Design review of a minibinder against a bacterial carrier domain

The site on this bacterial carrier domain-containing protein posed a mixed chemical problem: exposed methionine, leucine, isoleucine and valine side chains lay among acidic residues and a loop with accessible backbone groups. A binder covering the nonpolar surface also had to accommodate its polar neighbors.

Target sequence: MTAPSADILRNDVDEIIRRIRPDFKGEIKDADRLREDIGLDSLHAMELLSAVTEKYELDVDIEEVQEVKTVGDVVNFLTTTMG

Starting binder sequence: SRREFRRVALDLARLASERGQPALRTLVLFALLGFGDDPLFRRVFIQKYPTLKTAIVGGESRKELLAVFRRLLASVRAAREAQEAAAAESSSSN

Structure prediction before any mutation:
């Protein structure tokens, strides 16, 4: 009961992306690449990292950030770090 | 300037590390690595540097430091939107 489910984390991530990109249309899917498919530019990526870091009180290393490319990668990282 | 941006970003990363703020350190390093070629980002970042430095040195909490950084990002977005509006006007000519 202590670790949020992947579905809960996914909903949180979707909310953040929609806040950062309010004009994004369509379904957000795990396989969607943050840059190529969602269309996040570098500033959006920075806002996403900042929001996730603040919301979950995470200490993410710069090398770990560079490995995150898809929506699913974000959720998997959160699940692993919090699980 | 690029030199000044690098200097202030590295100073903030050093201060964040000294104050046990690895989350802020990562955000600052990510900004340094990703925005060196963005003069608008550099300008706003340099403008906000004294505020963020004072917060780190003053011992503000992790939550407060991250909020200051979030507001820095909001300032960049606002400036970018203003710049895009100005550029669109200039491109129309007359």
């Amino acid at each position: 009961m202590t670790a949020p489910s992947a579905d809960i984390l996914r909903n949180d991530v979707d909310e953040i992306i929609r806040r950062i990109r309010p004009d994004f249309k369509g379904e957000i899917k795990d396989a969607d690449r943050l840059r190529e498919d969602i269309g996040l530019d570098s500033l959006h990526a920075m806002e996403l990292l900042s929001a996730v870091t603040e919301k979950y009180e995470l200490d993410v290393d710069i090398e770990e950030v560079q490995e995150v490319k898809t929506v699913g990668d974000v959720v998997n990282f959160l699940t692993t770090t919090m699980g | 300037s690029r030199r000044e941006f690098r200097r202030v970003a590295l100073d903030l990363a050093r201060l964040a590390s000294e104050r046990g703020q690895p989350a802020l350190r990562t955000l600052v390093l990510f900004a340094l690595l990703g925005f060196g070629d963005d003069p608008l980002f550099r300008r706003v970042f340099i403008q906000k540097y004294p505020t963020l430095k004072t917060a780190i040195v003053g011992g503000e909490s992790r939550k407060e430091l991250l909020a200051v950084f979030r507001r820095l990002l909001a300032s960049v977005r606002a400036a970018r939107e203003a710049q895009e509006a100005a550029a669109a006007e200039s491109s129309s000519s007359n």

The 94-residue binder met the site with its second and fourth helices, and each mutant was made from the best binder so far, called the working design. All structures and effects described here were computed, and none was confirmed by experiment.

Mutant 1. F35W enlarged a helix 2 ring that rested on target S42, L43 and M46. Predicted affinity rose, and the mutation entered the working design. Tryptophan touched only S42 and M46, but binder L29, A31 and R77 gained contacts with target I62, M46 and the I20 backbone, respectively, suggesting that the wider interface had settled differently.

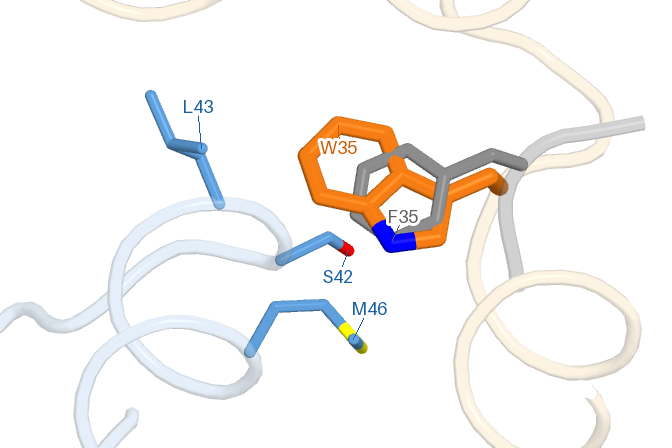
F35W beside target S42, L43 and M46, with the old side chain gray, the new one orange and target residues blue. Dashes in these pictures mark polar contacts in a single prediction; the description keeps to bonds found in a majority of the models.

Mutant 2. L27T put a short polar side chain in place of a helix 2 leucine lying against target L49 and S50. It ranked far worse, and the complex could not be modelled reliably. Lost nonpolar coverage and threonine's weaker helix preference were plausible causes.

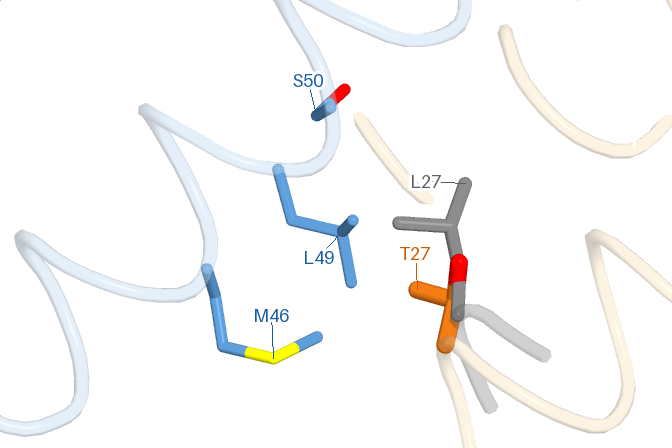
L27T with target M46, L49 and S50.

Mutant 3. R80I replaced a helix 4 arginine that formed a salt bridge with target D41 and leaned on L43. Predicted affinity fell sharply. Isoleucine only grazed L43 and could not pair with D41, so both charge and reach probably mattered.

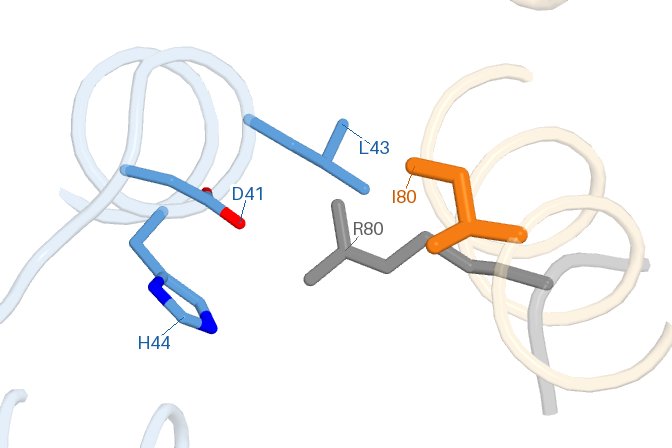
R80I near target D41, L43 and H44.

Mutant 4. T26M changed a helix 2 threonine that hydrogen-bonded to the target's V60 backbone and touched V60 and I62. The mutation was predicted to be deleterious. Methionine additionally reached target L49, T53 and V65, but the broader packing apparently did not repay the lost hydrogen bond.

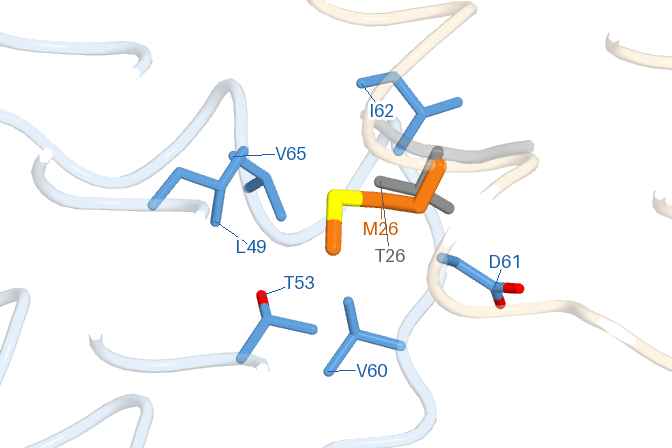
T26M among target L49, T53, V60, I62 and V65.

Mutant 5. R62L replaced a helix 4 arginine that hydrogen-bonded to the target backbone at T53 and L58, lay against E57 and paired with D59. It was predicted to destabilize the complex greatly. Leucine made no lasting target contact, presumably being too short and unable to supply those polar bonds.

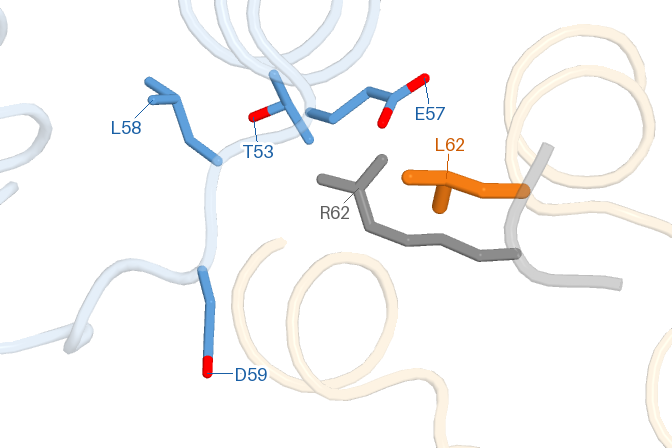
R62L facing target T53, E57, L58 and D59.

Mutant 6. G34Q added a side chain at a helix 2 position without consistent target contact. The mutant ranked better and became the working design. Glutamine rested on target S42 and hydrogen-bonded to its backbone, which likely outweighed binder W35 losing touch with that serine.

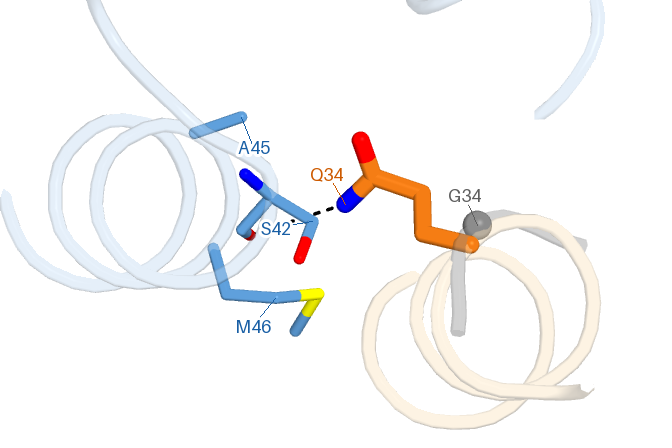
G34Q alongside target S42, A45 and M46.

Mutant 7. A23T, T26K and L33P altered helix 2, where alanine had grazed target T53, L58 and D59, threonine had held V60 and I62, and leucine had covered I62 and Q66. Predicted affinity fell steeply. Binder T23 bonded to the target's L58 backbone, and K26 paired with D59 while keeping the V60 bond, but binder P33 made no stable contact and Q34 lost target S42. Proline may have distorted the helix, although its effect was not isolated.

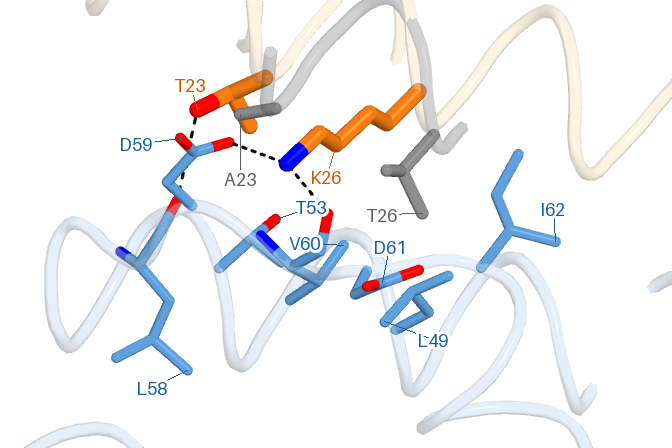
T26K and A23T near target L58, D59, V60 and I62.

Mutant 8. L33T, Q34H and R62L changed the residues contacting, respectively, target I62 and Q66, target S42, and target T53 and E57 through D59. The combination ranked far worse. None of the new side chains stayed in contact with the target. R62L had been very costly alone and could have accounted for this, leaving the other contributions unresolved.

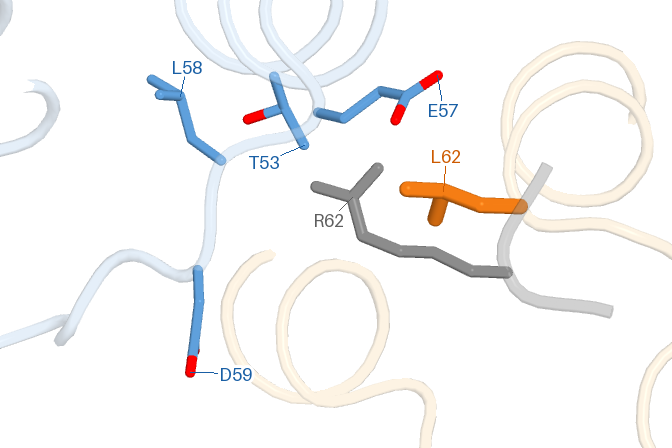
R62L with target T53, E57, L58 and D59.

Mutant 9. L66F placed a ring where a helix 4 leucine met target T53 and E54. It was predicted to be neutral and was not kept. Phenylalanine touched the same residues, suggesting that this polar surface offered little reward for extra hydrophobic bulk.

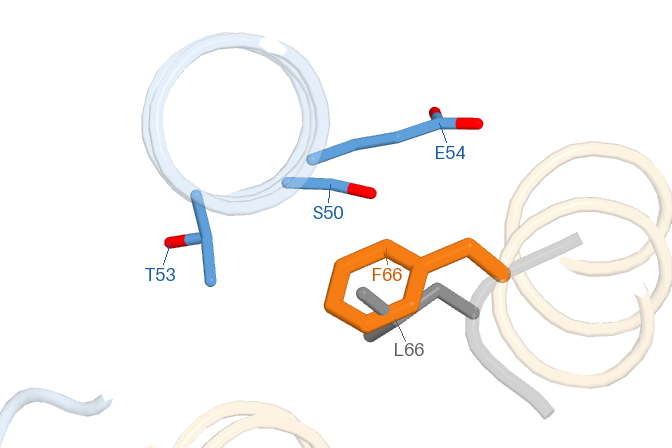
L66F beside target S50, T53 and E54.

Mutant 10. F69Q exchanged a helix 4 ring lying on target M46 for an amide. This was predicted to destabilize the complex. Glutamine scarcely reached M46, binder L27 also lost that methionine, and Q34 lost its bond to the target's S42 backbone. The ring probably helped hold a nonpolar cluster together.

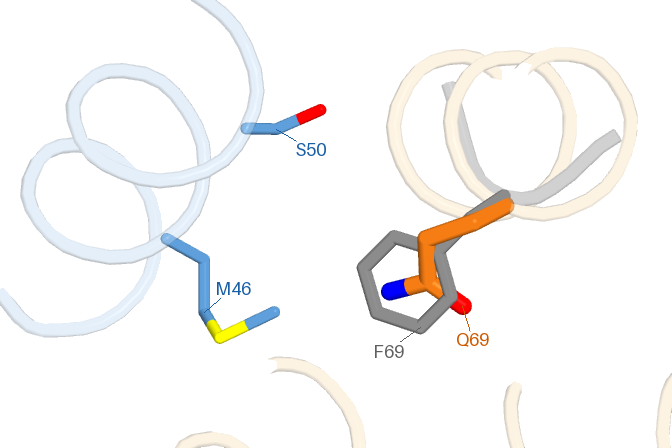
F69Q near target M46 and S50.

Mutant 11. W35F restored the original phenylalanine where tryptophan now touched target M46. Predicted affinity fell. The smaller ring contacted target S42, L43 and M46, yet binder Q34 lost S42 and R77 lost the target's I20 backbone. As in mutant 1, tryptophan seemed to act through contacts made by other residues.

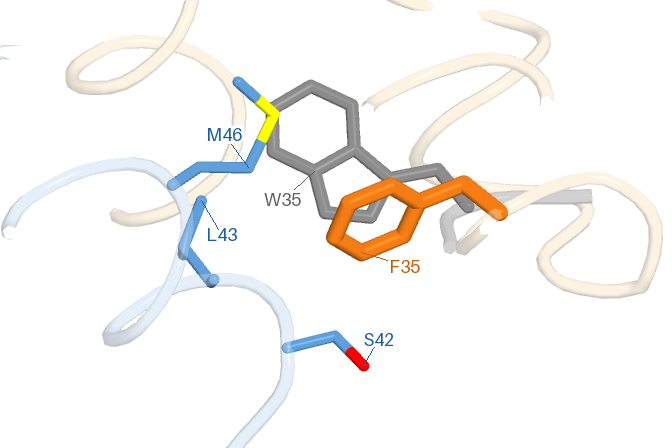
W35F with target S42, L43 and M46.

Mutant 12. R62H, L66F and A67M altered helix 4, where arginine had engaged target T53 and E57 through D59, leucine had touched T53 and E54, and alanine had brushed E54. Together they were predicted to be strongly deleterious. Histidine retained only E57, phenylalanine only E54, and methionine found no regular partner. Losing arginine's polar bonds was the likeliest cause, though the mutations' shares could not be separated.

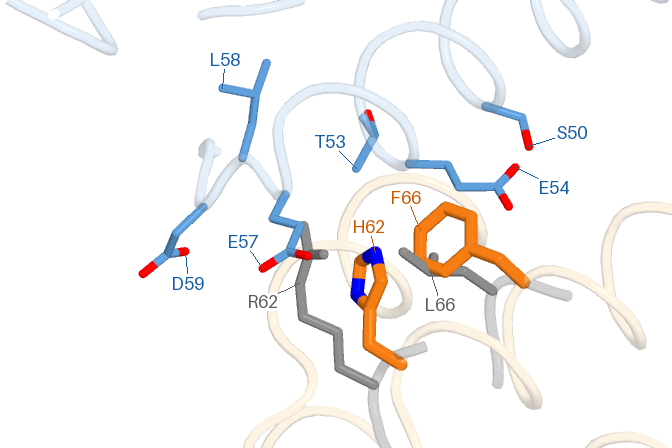
R62H and L66F facing target T53, E54, E57, L58 and D59.

Mutant 13. F30T shrank a helix 2 residue seated among target A45, M46, L49, I62 and V65. The mutant ranked worse. Threonine reached only M46 and L49, while binder T26 lost target I62 and Q34 lost target S42. The hydrophobic center was probably left underfilled.

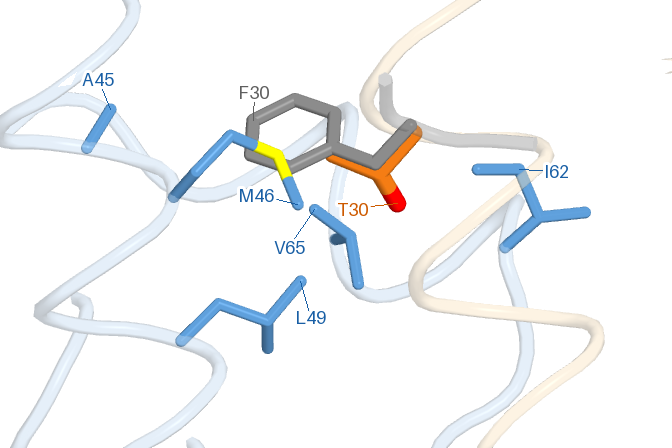
F30T among target A45, M46, L49, I62 and V65.

Mutant 14. P22R, F41H and L66N changed residues in helices 2, 3 and 4 that touched, respectively, target D59, target L43, and target T53 and E54. The set was predicted to be beneficial, and all three joined the working design. Arginine kept D59 and added a salt bridge to target D61, histidine only skimmed S42 and L43, and asparagine retained E54. The new charge pair was a plausible explanation, but no mutant tested it alone.

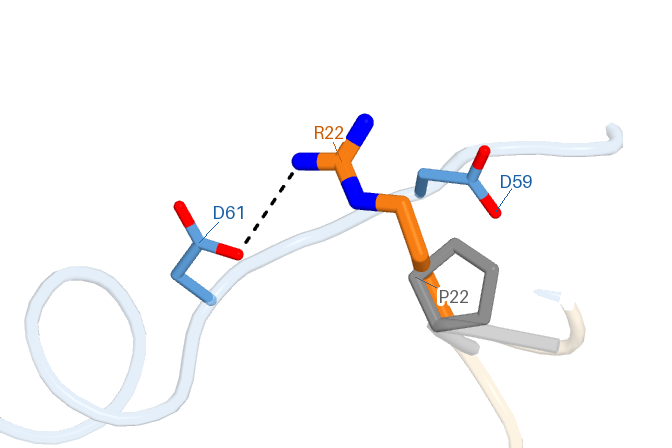
P22R beside target D59 and D61.

Mutant 15. W35F, N66F and F69Q replaced a tryptophan now hydrogen-bonded to target S42 and touching L43 and M46, an asparagine on target E54, and a phenylalanine on target M46. Predicted affinity fell. Binder F35 kept the packing without the hydrogen bond, F66 added target T53, and Q69 made only glancing contact with target M46 and S50. The result agreed with the earlier single mutations at positions 35 and 69.

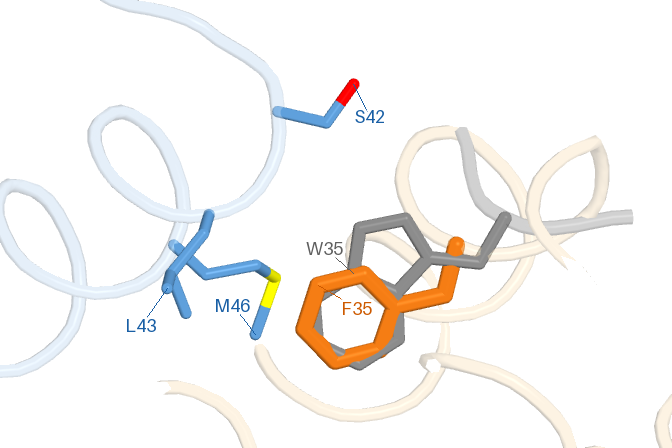
W35F near target S42, L43 and M46.

Mutant 16. A31V, R62E and L73G changed an alanine on target M46, the arginine spanning target T53 and E57 through D59, and a leucine on target M46 and E47. The mutant ranked far worse. No trustworthy arrangement of the complex emerged, so contacts could not explain the loss. Repulsion from the acidic loop, crowding at M46 and a helix loosened by glycine were all possible.

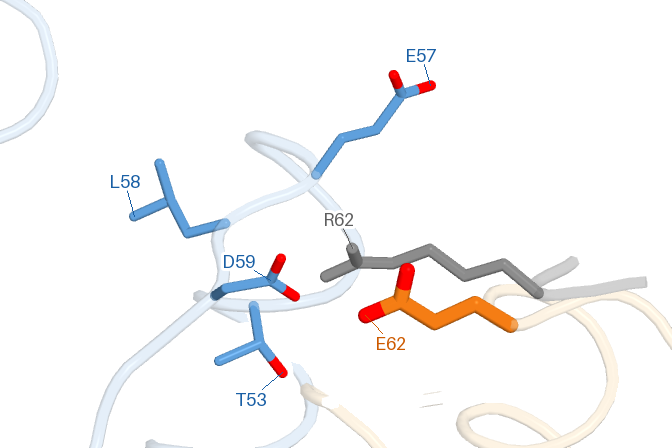
R62E, laid onto the working design's pose, with target T53, E57, L58 and D59.

Mutant 17. L27Y introduced a phenol ring where leucine contacted target M46, L49 and S50. It was predicted to destabilize the complex. Tyrosine gained a hydrogen bond to target T53 but gave up M46, and binder N66 lost target E54. Taken with L27T, this suggested that leucine's size and nonpolar character both suited the position.

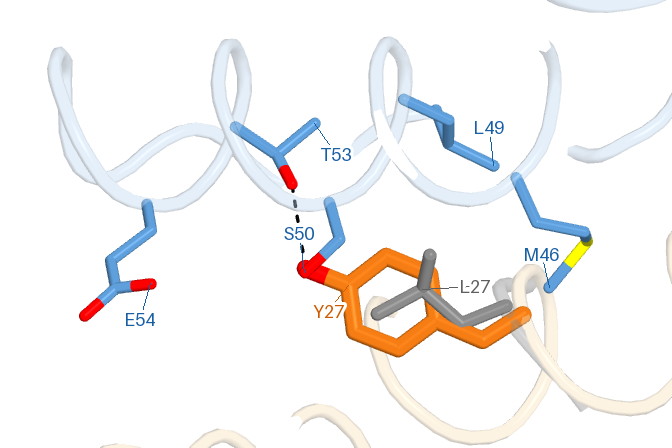
L27Y among target M46, L49, S50, T53 and E54.

The best design overall was mutant 14, carrying P22R, G34Q, F35W, F41H and L66N. It ranked far better than the starting binder, and its interface was predicted with confidence.

Final binder sequence: SRREFRRVALDLARLASERGQRALRTLVLFALLQWGDDPLHRRVFIQKYPTLKTAIVGGESRKELNAVFRRLLASVRAAREAQEAAAAESSSSN

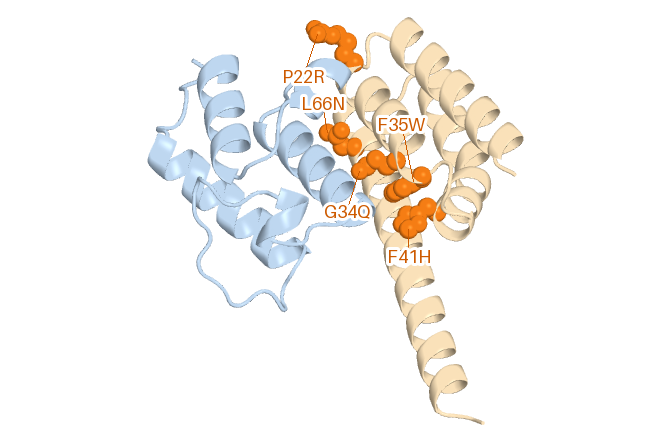
The final complex, with the target pale blue, the binder pale orange and side chains changed from the start as orange spheres.

The predictions favored a nonpolar center on target M46, L49 and I62, supplied by leucine at binder position 27 and phenylalanines at 30 and 69, with tryptophan preferred to phenylalanine at 35. Around it, they favored side chains that hydrogen-bonded to the target backbone: T26 to target V60, Q34 to target S42, and R62 to target T53 and L58. Arginines suited the acidic rim, with binder R62 meeting D59, R80 meeting D41 and, on less direct evidence, R22 meeting D61. Binder R70 and R77 also formed salt bridges but were never varied, while position 66 appeared tolerant. The predictions argued against polar replacements in the center, against trading rim salt bridges or backbone hydrogen bonds for hydrophobic side chains and, more tentatively, against proline at position 33.